# Interface mutations in a nanobody against a ketosteroid isomerase-like protein

The target was a ketosteroid isomerase-like protein from the Terrabacteria group.

Target sequence: MAATGPNLIEEFAKYFNSGDLDGLVSLYEGGAAFIPEPGTVLTDAAGLRAALQAFLDTKGTASIVSTTETVNGDLALTHSHWRIDIPGGGVLEHTSAEVTRRQADGTWRYVIDNPFGGAVLG

Starting nanobody, numbered sequentially along the chain: QVQLVESGGGLVQAGGSLRLSCAASGFTLSDYNTAWFRRAPGKEREFVAAIDRLGGLTYYADSVKGRFTISRDHAKNTVSLQMNSLRPEDTAVYYCAAAENFFRALIAGGKNKYWGQGTRVTVSA

Here is the predicted structure of the unmutated complex.
Amino acid sequence: MAATGPNLIEEFAKYFNSGDLDGLVSLYEGGAAFIPEPGTVLTDAAGLRAALQAFLDTKGTASIVSTTETVNGDLALTHSHWRIDIPGGGVLEHTSAEVTRRQADGTWRYVIDNPFGGAVLG
Amino acid sequence: QVQLVESGGGLVQAGGSLRLSCAASGFTLSDYNTAWFRRAPGKEREFVAAIDRLGGLTYYADSVKGRFTISRDHAKNTVSLQMNSLRPEDTAVYYCAAAENFFRALIAGGKNKYWGQGTRVTVSA
Repeated sequence: MAATGPNLIEEFAKYFNSGDLDGLVSLYEGGAAFIPEPGTVLTDAAGLRAALQAFLDTKGTASIVSTTETVNGDLALTHSHWRIDIPGGGVLEHTSAEVTRRQADGTWRYVIDNPFGGAVLG
Repeated sequence: QVQLVESGGGLVQAGGSLRLSCAASGFTLSDYNTAWFRRAPGKEREFVAAIDRLGGLTYYADSVKGRFTISRDHAKNTVSLQMNSLRPEDTAVYYCAAAENFFRALIAGGKNKYWGQGTRVTVSA
């Protein structure tokens, strides 16, 4: 389901922690750009779904440390400091950059989602 | 023939260092995310470290963080694991693996596309 505010990361974490792939996908516009890792941009529905399933396959537990947002009209730029505790592995922790857009019904969806976009990597 | 081959294992005293190498033949390793896993005697295989296909994103298991460094050499078609301050509990067979998705590279029982056959590291007290 699309969120009612411009910062979607708490809804993302909720769906991630419950293993809800359809919930995760619902946060994105059709054709949204998803960057699952540096150097890869996915804009197709099948690609998005597969990448989100790979996130879920870690069986990790997500938590959100802090967020910022800047809203300009129907667009928002958000950054989230997120953490995923992965069973049998280390802690995956980074800062994201996301762009969200207000929809006709007043809810918001991702247009660009880069989980590693809070820093220049590579 | 497509394969990953690990090298650089051996016997080392506690506190010492080793550098492992993972070399790909038959394919370009930088088309894949690469991870190291290890299996100690009598234990399940566990995640050690991962690096994305471009080399900018690295992650480490908590048990090795600060002691091990993963790096990629695009020109040599290799990924290396520098292991410093080794402890007896680091004794294991070390495996490298290649995955199409970075998050799958973090999963010890996961669906990595290619696996090496392993190199043995023994750290004596």

All structures and binding changes were computed by a predictive model, and none was measured.

## CDR2 and CDR3 at the target's P36–G39 loop and A54–T58 helix

The CDR3 mutation E100→D left predicted binding unchanged from the starting nanobody, which remained the reference. Both acids only grazed target E37, so shortening the side chain cost no substantial contact.

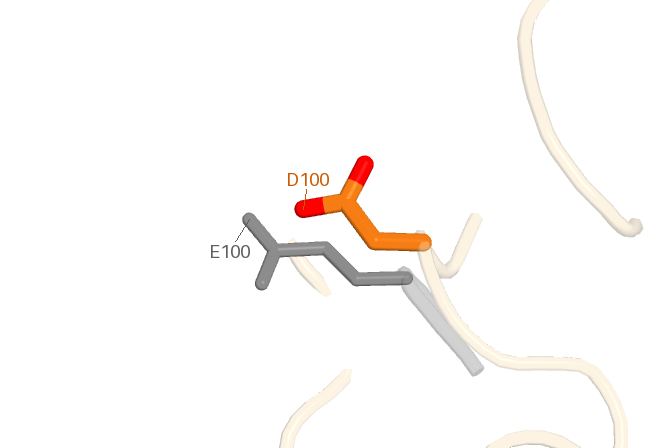
E100→D, with the old side chain gray and the new one orange; target residues, blue in close-ups, are too distant to appear here. The close-ups each come from a single predicted structure, whose polar contacts are dashed; the description keeps to bonds found in a majority of the models.

L54→W in CDR2 greatly reduced predicted binding and was discarded. Tryptophan lay against target P38 just as leucine had. Its large ring may have been hard to accommodate, but the contacts did not explain the loss.

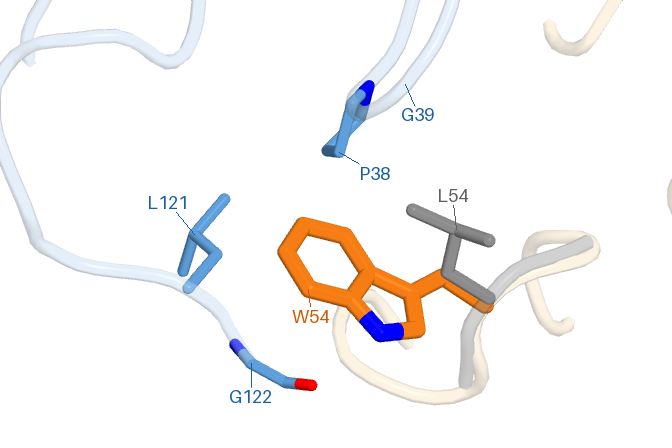
L54→W beside target P38, G39, L121 and G122.

The triple mutant D52→R, F103→Q and R104→W was predicted to be tolerated, leaving the reference in place. In CDR2, R52 traded contact with target P38 for a salt bridge to E37, a hydrogen bond to the P36 backbone and packing against F116. In CDR3, Q103 kept phenylalanine's helix contacts but lost target L92 and F116, while W104 replaced a salt bridge to target D57 with a hydrogen bond. The pose shifted, bringing binder F47 to target G88 and G90 and breaking the backbone hydrogen bond from binder F102 to target E37. These changes may have offset one another.

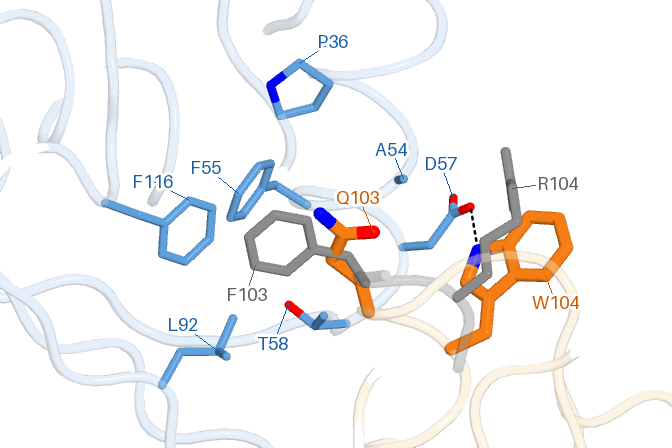
F103→Q and R104→W with target A54, F55, D57, T58, L92 and F116.

With I107→E in CDR3, the modelled interaction got weaker, and isoleucine was retained. It had rested against target D57 and T58, which glutamate scarcely reached. Lost packing and a negative charge near D57 were both plausible causes.

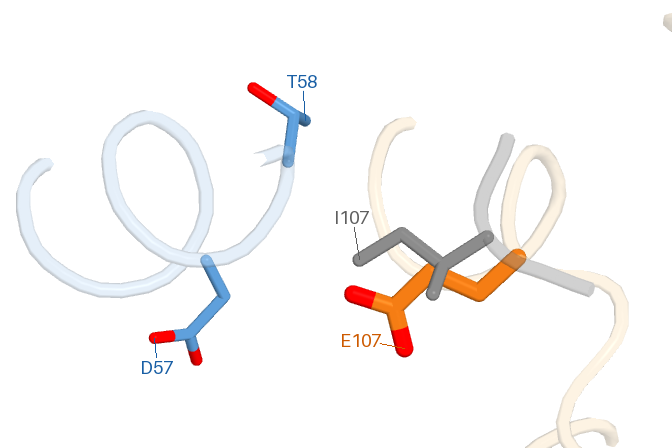
I107→E next to target D57 and T58.

G110→T made no appreciable difference to predicted binding and was not adopted. Neither residue at this CDR3 position made a lasting contact with the target.

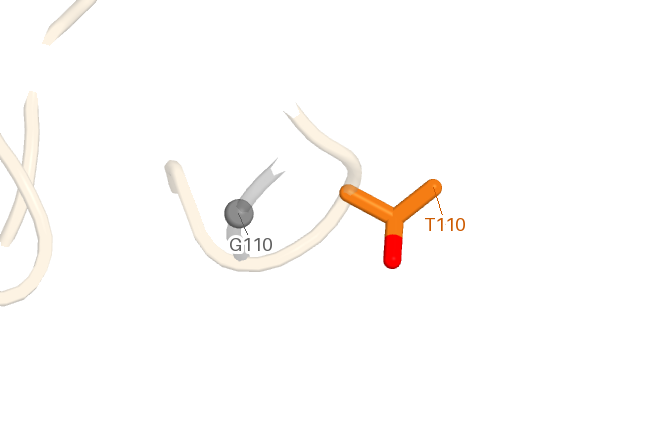
G110→T, with the old binder overlaid on the new pose and no target residue near enough to draw.

Y59→R in CDR2 caused a large predicted loss and was dropped. Tyrosine had contacted target L92, and arginine contacted both V91 and L92, so the position had not disengaged. A charged group probably suited these hydrophobic strand residues less well than an aromatic ring.

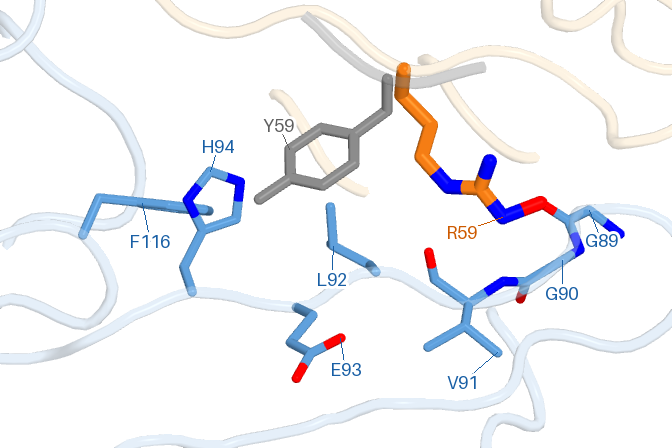
Y59→R with target G89 through H94 and F116.

The CDR2 mutation G56→V was predicted to be neutral, and the reference stood. Glycine had only brushed target L121 and G122, whereas valine packed against P38. Any benefit may have been balanced by the loss of contact between binder L57 and target H94.

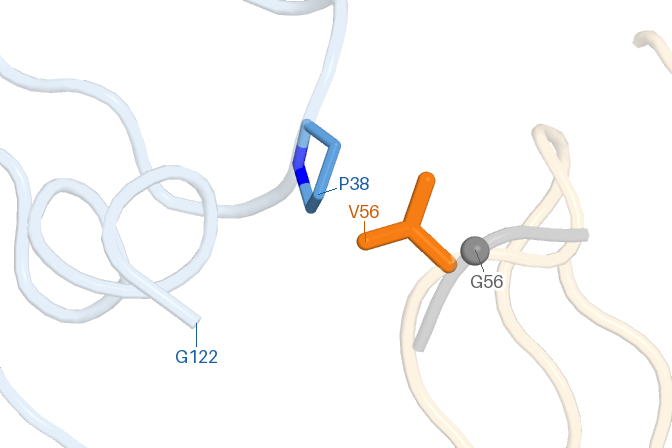
G56→V near target P38 and G122.

R104→V left the modelled interaction about as strong as before and was not carried forward. Valine gave up arginine's salt bridge to target D57 and most of its contact with A54. The salt bridge therefore appeared dispensable in this background.

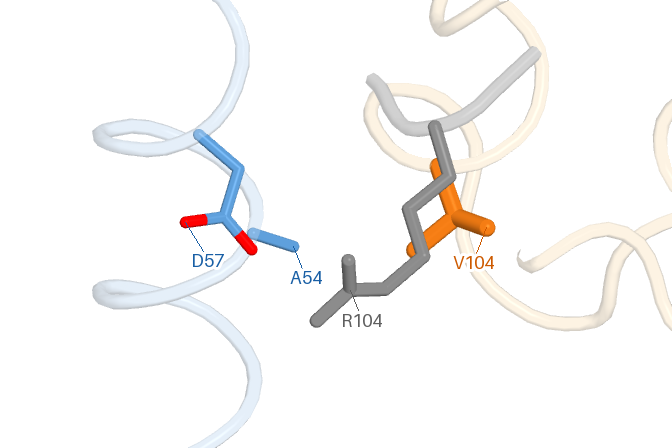
R104→V facing target A54 and D57.

Combining E100→D, F102→W and F103→M in CDR3 improved predicted binding, and this mutant became the reference. W102 preserved the backbone hydrogen bond and packing with target E37, and its larger ring also reached F116. M103 relinquished F116 but stayed against target A54, F55, T58 and L92, a largely nonpolar patch suited to a flexible hydrophobic chain. Binder L57 lost target H94, and D100 remained marginal to target E37. Because E100→D alone had been neutral, the pair at 102 and 103 was the likelier source of the gain, although neither mutation was isolated.

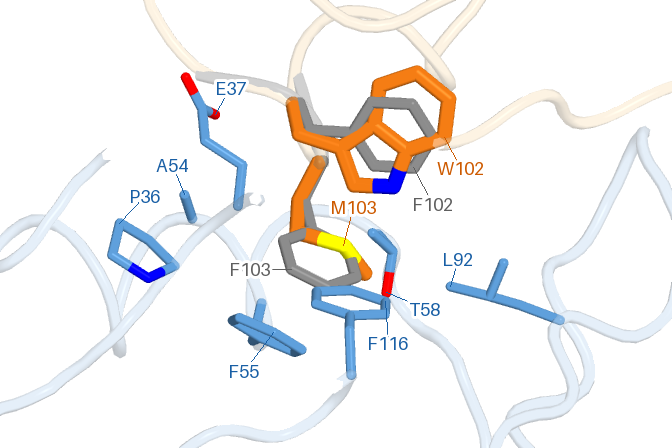
F102→W and F103→M among target P36, E37, A54, F55, T58, L92 and F116.

## The surface around target P38 and the neighbouring helix

G56→I brought a predicted gain and was added to the reference. Where glycine had offered almost no contact, isoleucine packed against both target P38 and L121. Its extra carbon may have spanned a gap that valine could not, although valine had been tested with a different CDR3.

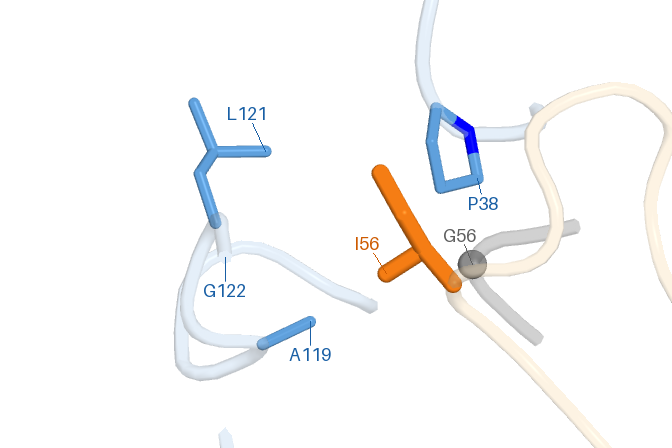
G56→I with target P38, A119, L121 and G122.

Together, L54→I, I56→Q and L106→D were predicted to be severely damaging and were rejected. I54 maintained the contact with target P38, but polar Q56 only skimmed P38 and L121. In CDR3, D106 lost leucine's packing against target L92. Binder Y59 and framework D62 also lost interactions with target I86, G89 and G90, while binder L57 and I107 gained contacts with target H94 and L92, respectively. Replacing two hydrophobic contacts with polar groups was a likely cause, but the individual effects could not be separated.

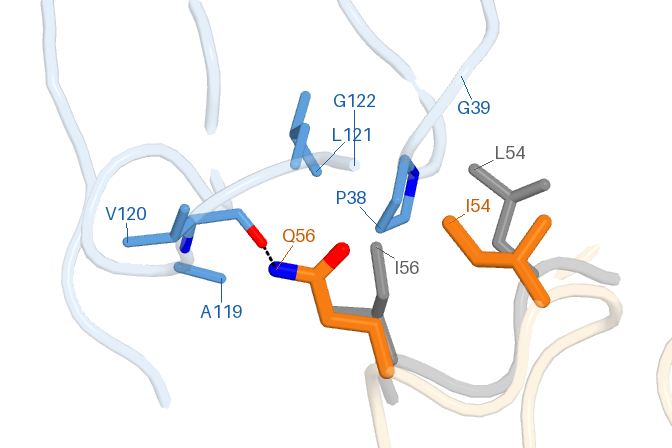
L54→I and I56→Q near target P38, G39 and A119 through G122.

The mutant carrying W102→F, M103→F and R104→E had a much weaker modelled interaction, so the reference was kept. Restoring the phenylalanines moved the contact with target F116 from position 102 back to 103. E104 still touched target A54 but could not pair with D57, which formed a salt bridge with binder K111 instead. Binder Y59 lost its packing against target I86 and its hydrogen bond to G90. The result may have combined reversal of the earlier CDR3 gain with repulsion near D57.

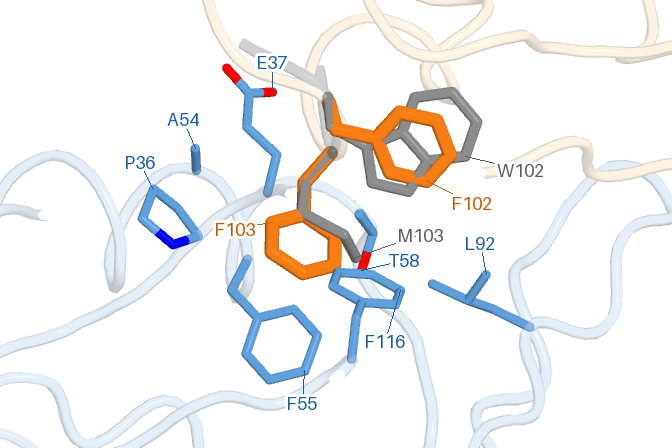
W102→F and M103→F with target P36, E37, A54, F55, T58, L92 and F116.

D52→F, I56→L and R104→Y jointly produced a large predicted loss and were set aside. F52 pressed against target E37 and P38, where aspartate had made little contact. L56 held target L121 but not P38, and Y104 exchanged the salt bridge to target D57 for packing and a hydrogen bond. Binder N33 lost its hydrogen bond to target E37, binder L54 moved from target P38 to L121, and binder Y59 left target I86. Disturbance around E37 and P38 may have outweighed the new contacts, including those from binder F47 to target G88 and G90.

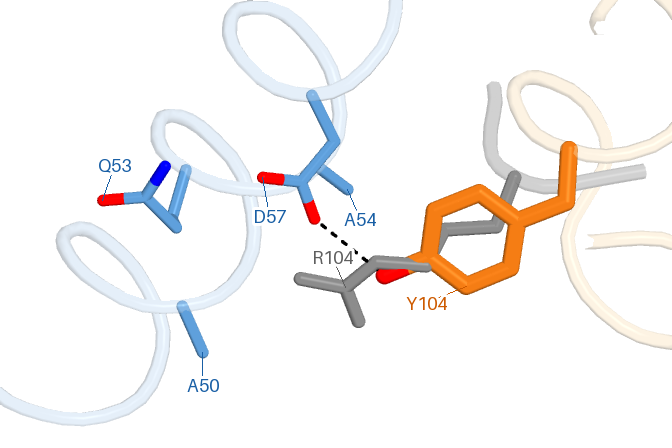
R104→Y beside target A50, Q53, A54 and D57.

## The target's I86–L92 segment and the interface rim

Predicted binding was reduced by Y59→L, D100→N and N101→H, none of which was retained. In the reference, Y59 lay against target I86, G90 and L92 and hydrogen-bonded to the G90 backbone; leucine kept only L92. N100 stayed peripheral, and H101 made closer contact with target A54. Binder I56 lost target L121, and the backbone hydrogen bond between binder D62 and target G89 disappeared. Removal of the tyrosine was a plausible cause, though this mutant did not isolate it.

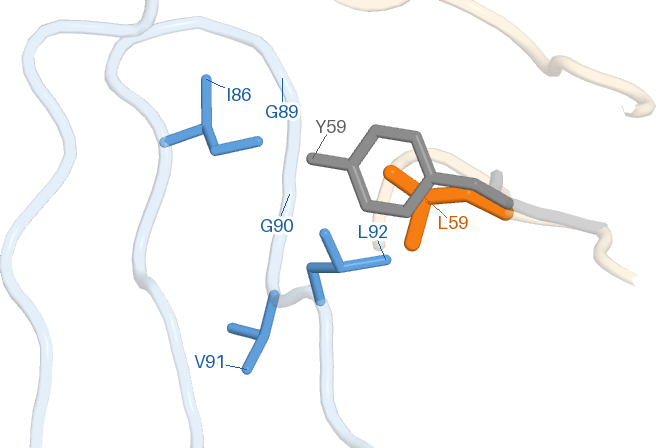
Y59→L with target I86 and G89 through L92.

With T34→V in CDR1 and D100→E and A108→P in CDR3, the modelled interaction got stronger, and all three entered the reference. Positions 34 and 108 had no persistent target contact before or after, and position 100 still only grazed target E37. Binder I56 even lost its packing against target L121, so the contacts did not account for the gain. Valine or proline might have favoured a useful loop conformation.

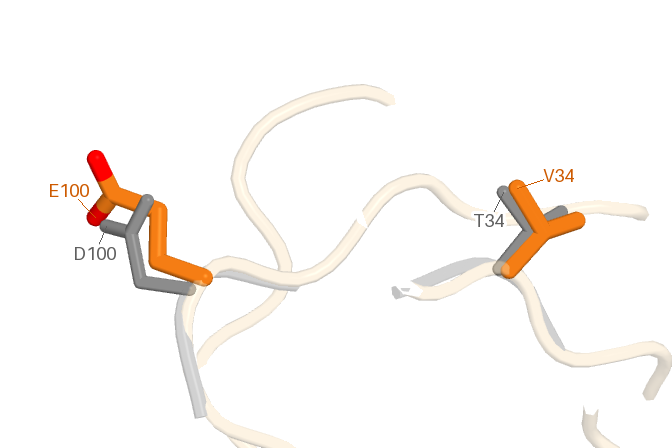
T34→V and D100→E, with no target residue close enough to show.

Y59→T was expected to hurt binding, and tyrosine stayed. Threonine retained target L92 and hydrogen-bonded to the V91 backbone, but lost the interactions with I86 and G90. New contacts from binder F47 to target G88 and G90 apparently did not compensate. Like the arginine and leucine mutants, this suggested a preference for tyrosine's broad, uncharged ring.

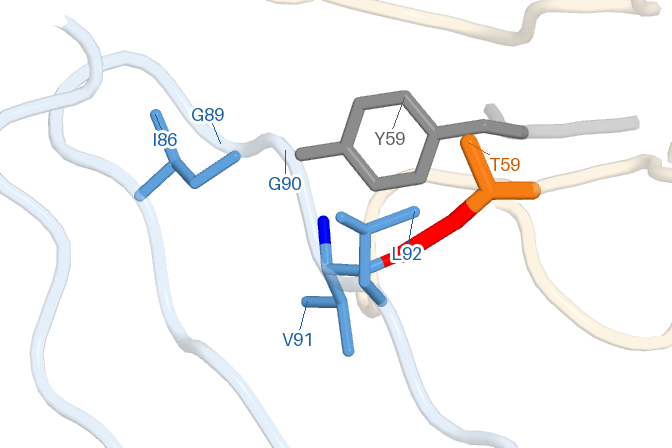
Y59→T alongside target I86 and G89 through L92.

R104→E on its own reduced predicted binding and was not kept. Glutamate lost the salt bridge to target D57 and most of the contact with A54, while binder L106 came away from target L92. Since valine had been tolerated in an earlier background, repulsion from D57 seemed a better explanation than the missing salt bridge alone.

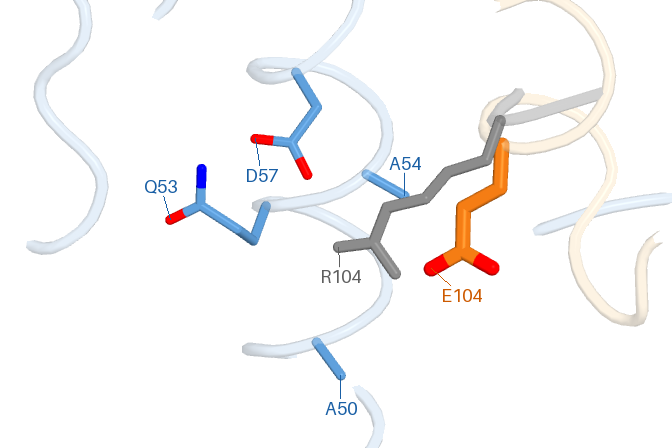
R104→E opposite target A50, Q53, A54 and D57.

## The complete interface

The best design carried T34→V, G56→I, F102→W, F103→M and A108→P, with position 100 back at its original glutamate. Its predicted binding was greatly improved over the start, and its interface was modelled with confidence.

Final sequence: QVQLVESGGGLVQAGGSLRLSCAASGFTLSDYNVAWFRRAPGKEREFVAAIDRLGILTYYADSVKGRFTISRDHAKNTVSLQMNSLRPEDTAVYYCAAAENWMRALIPGGKNKYWGQGTRVTVSA

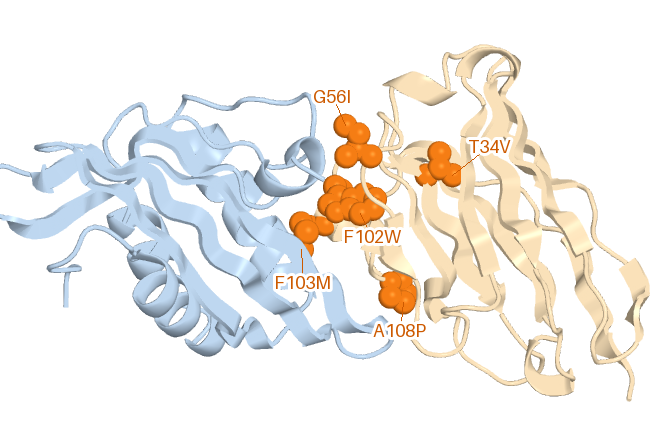
The final complex, with the target pale blue, the binder pale orange and side chains that differ from the start as orange spheres.

The predictions favoured polar partners for target E37, surrounded by hydrophobic packing. Binder N33, R53 and the W102 backbone supplied the hydrogen bonds and salt bridge, although N33 and R53 were never varied. Aliphatic binder residues L54, I56 and L57 covered target P38, with I56 also reaching target A119. In CDR3, the preferred pairing was tryptophan at 102, against target F116, and methionine at 103, between the helix and target L92.

Along the target's I86–L92 segment, the models preferred tyrosine at binder position 59, accompanied by hydrophobic L106 and a backbone hydrogen bond from D62. Near target D57, they favoured isoleucine at 107 and accepted either arginine or valine at 104. They argued against glutamate at 104 or 107, tryptophan at 54 and replacement of Y59. Polar residues at 56 and 106 and phenylalanine at 52 also looked unfavourable, though only as parts of combined mutants.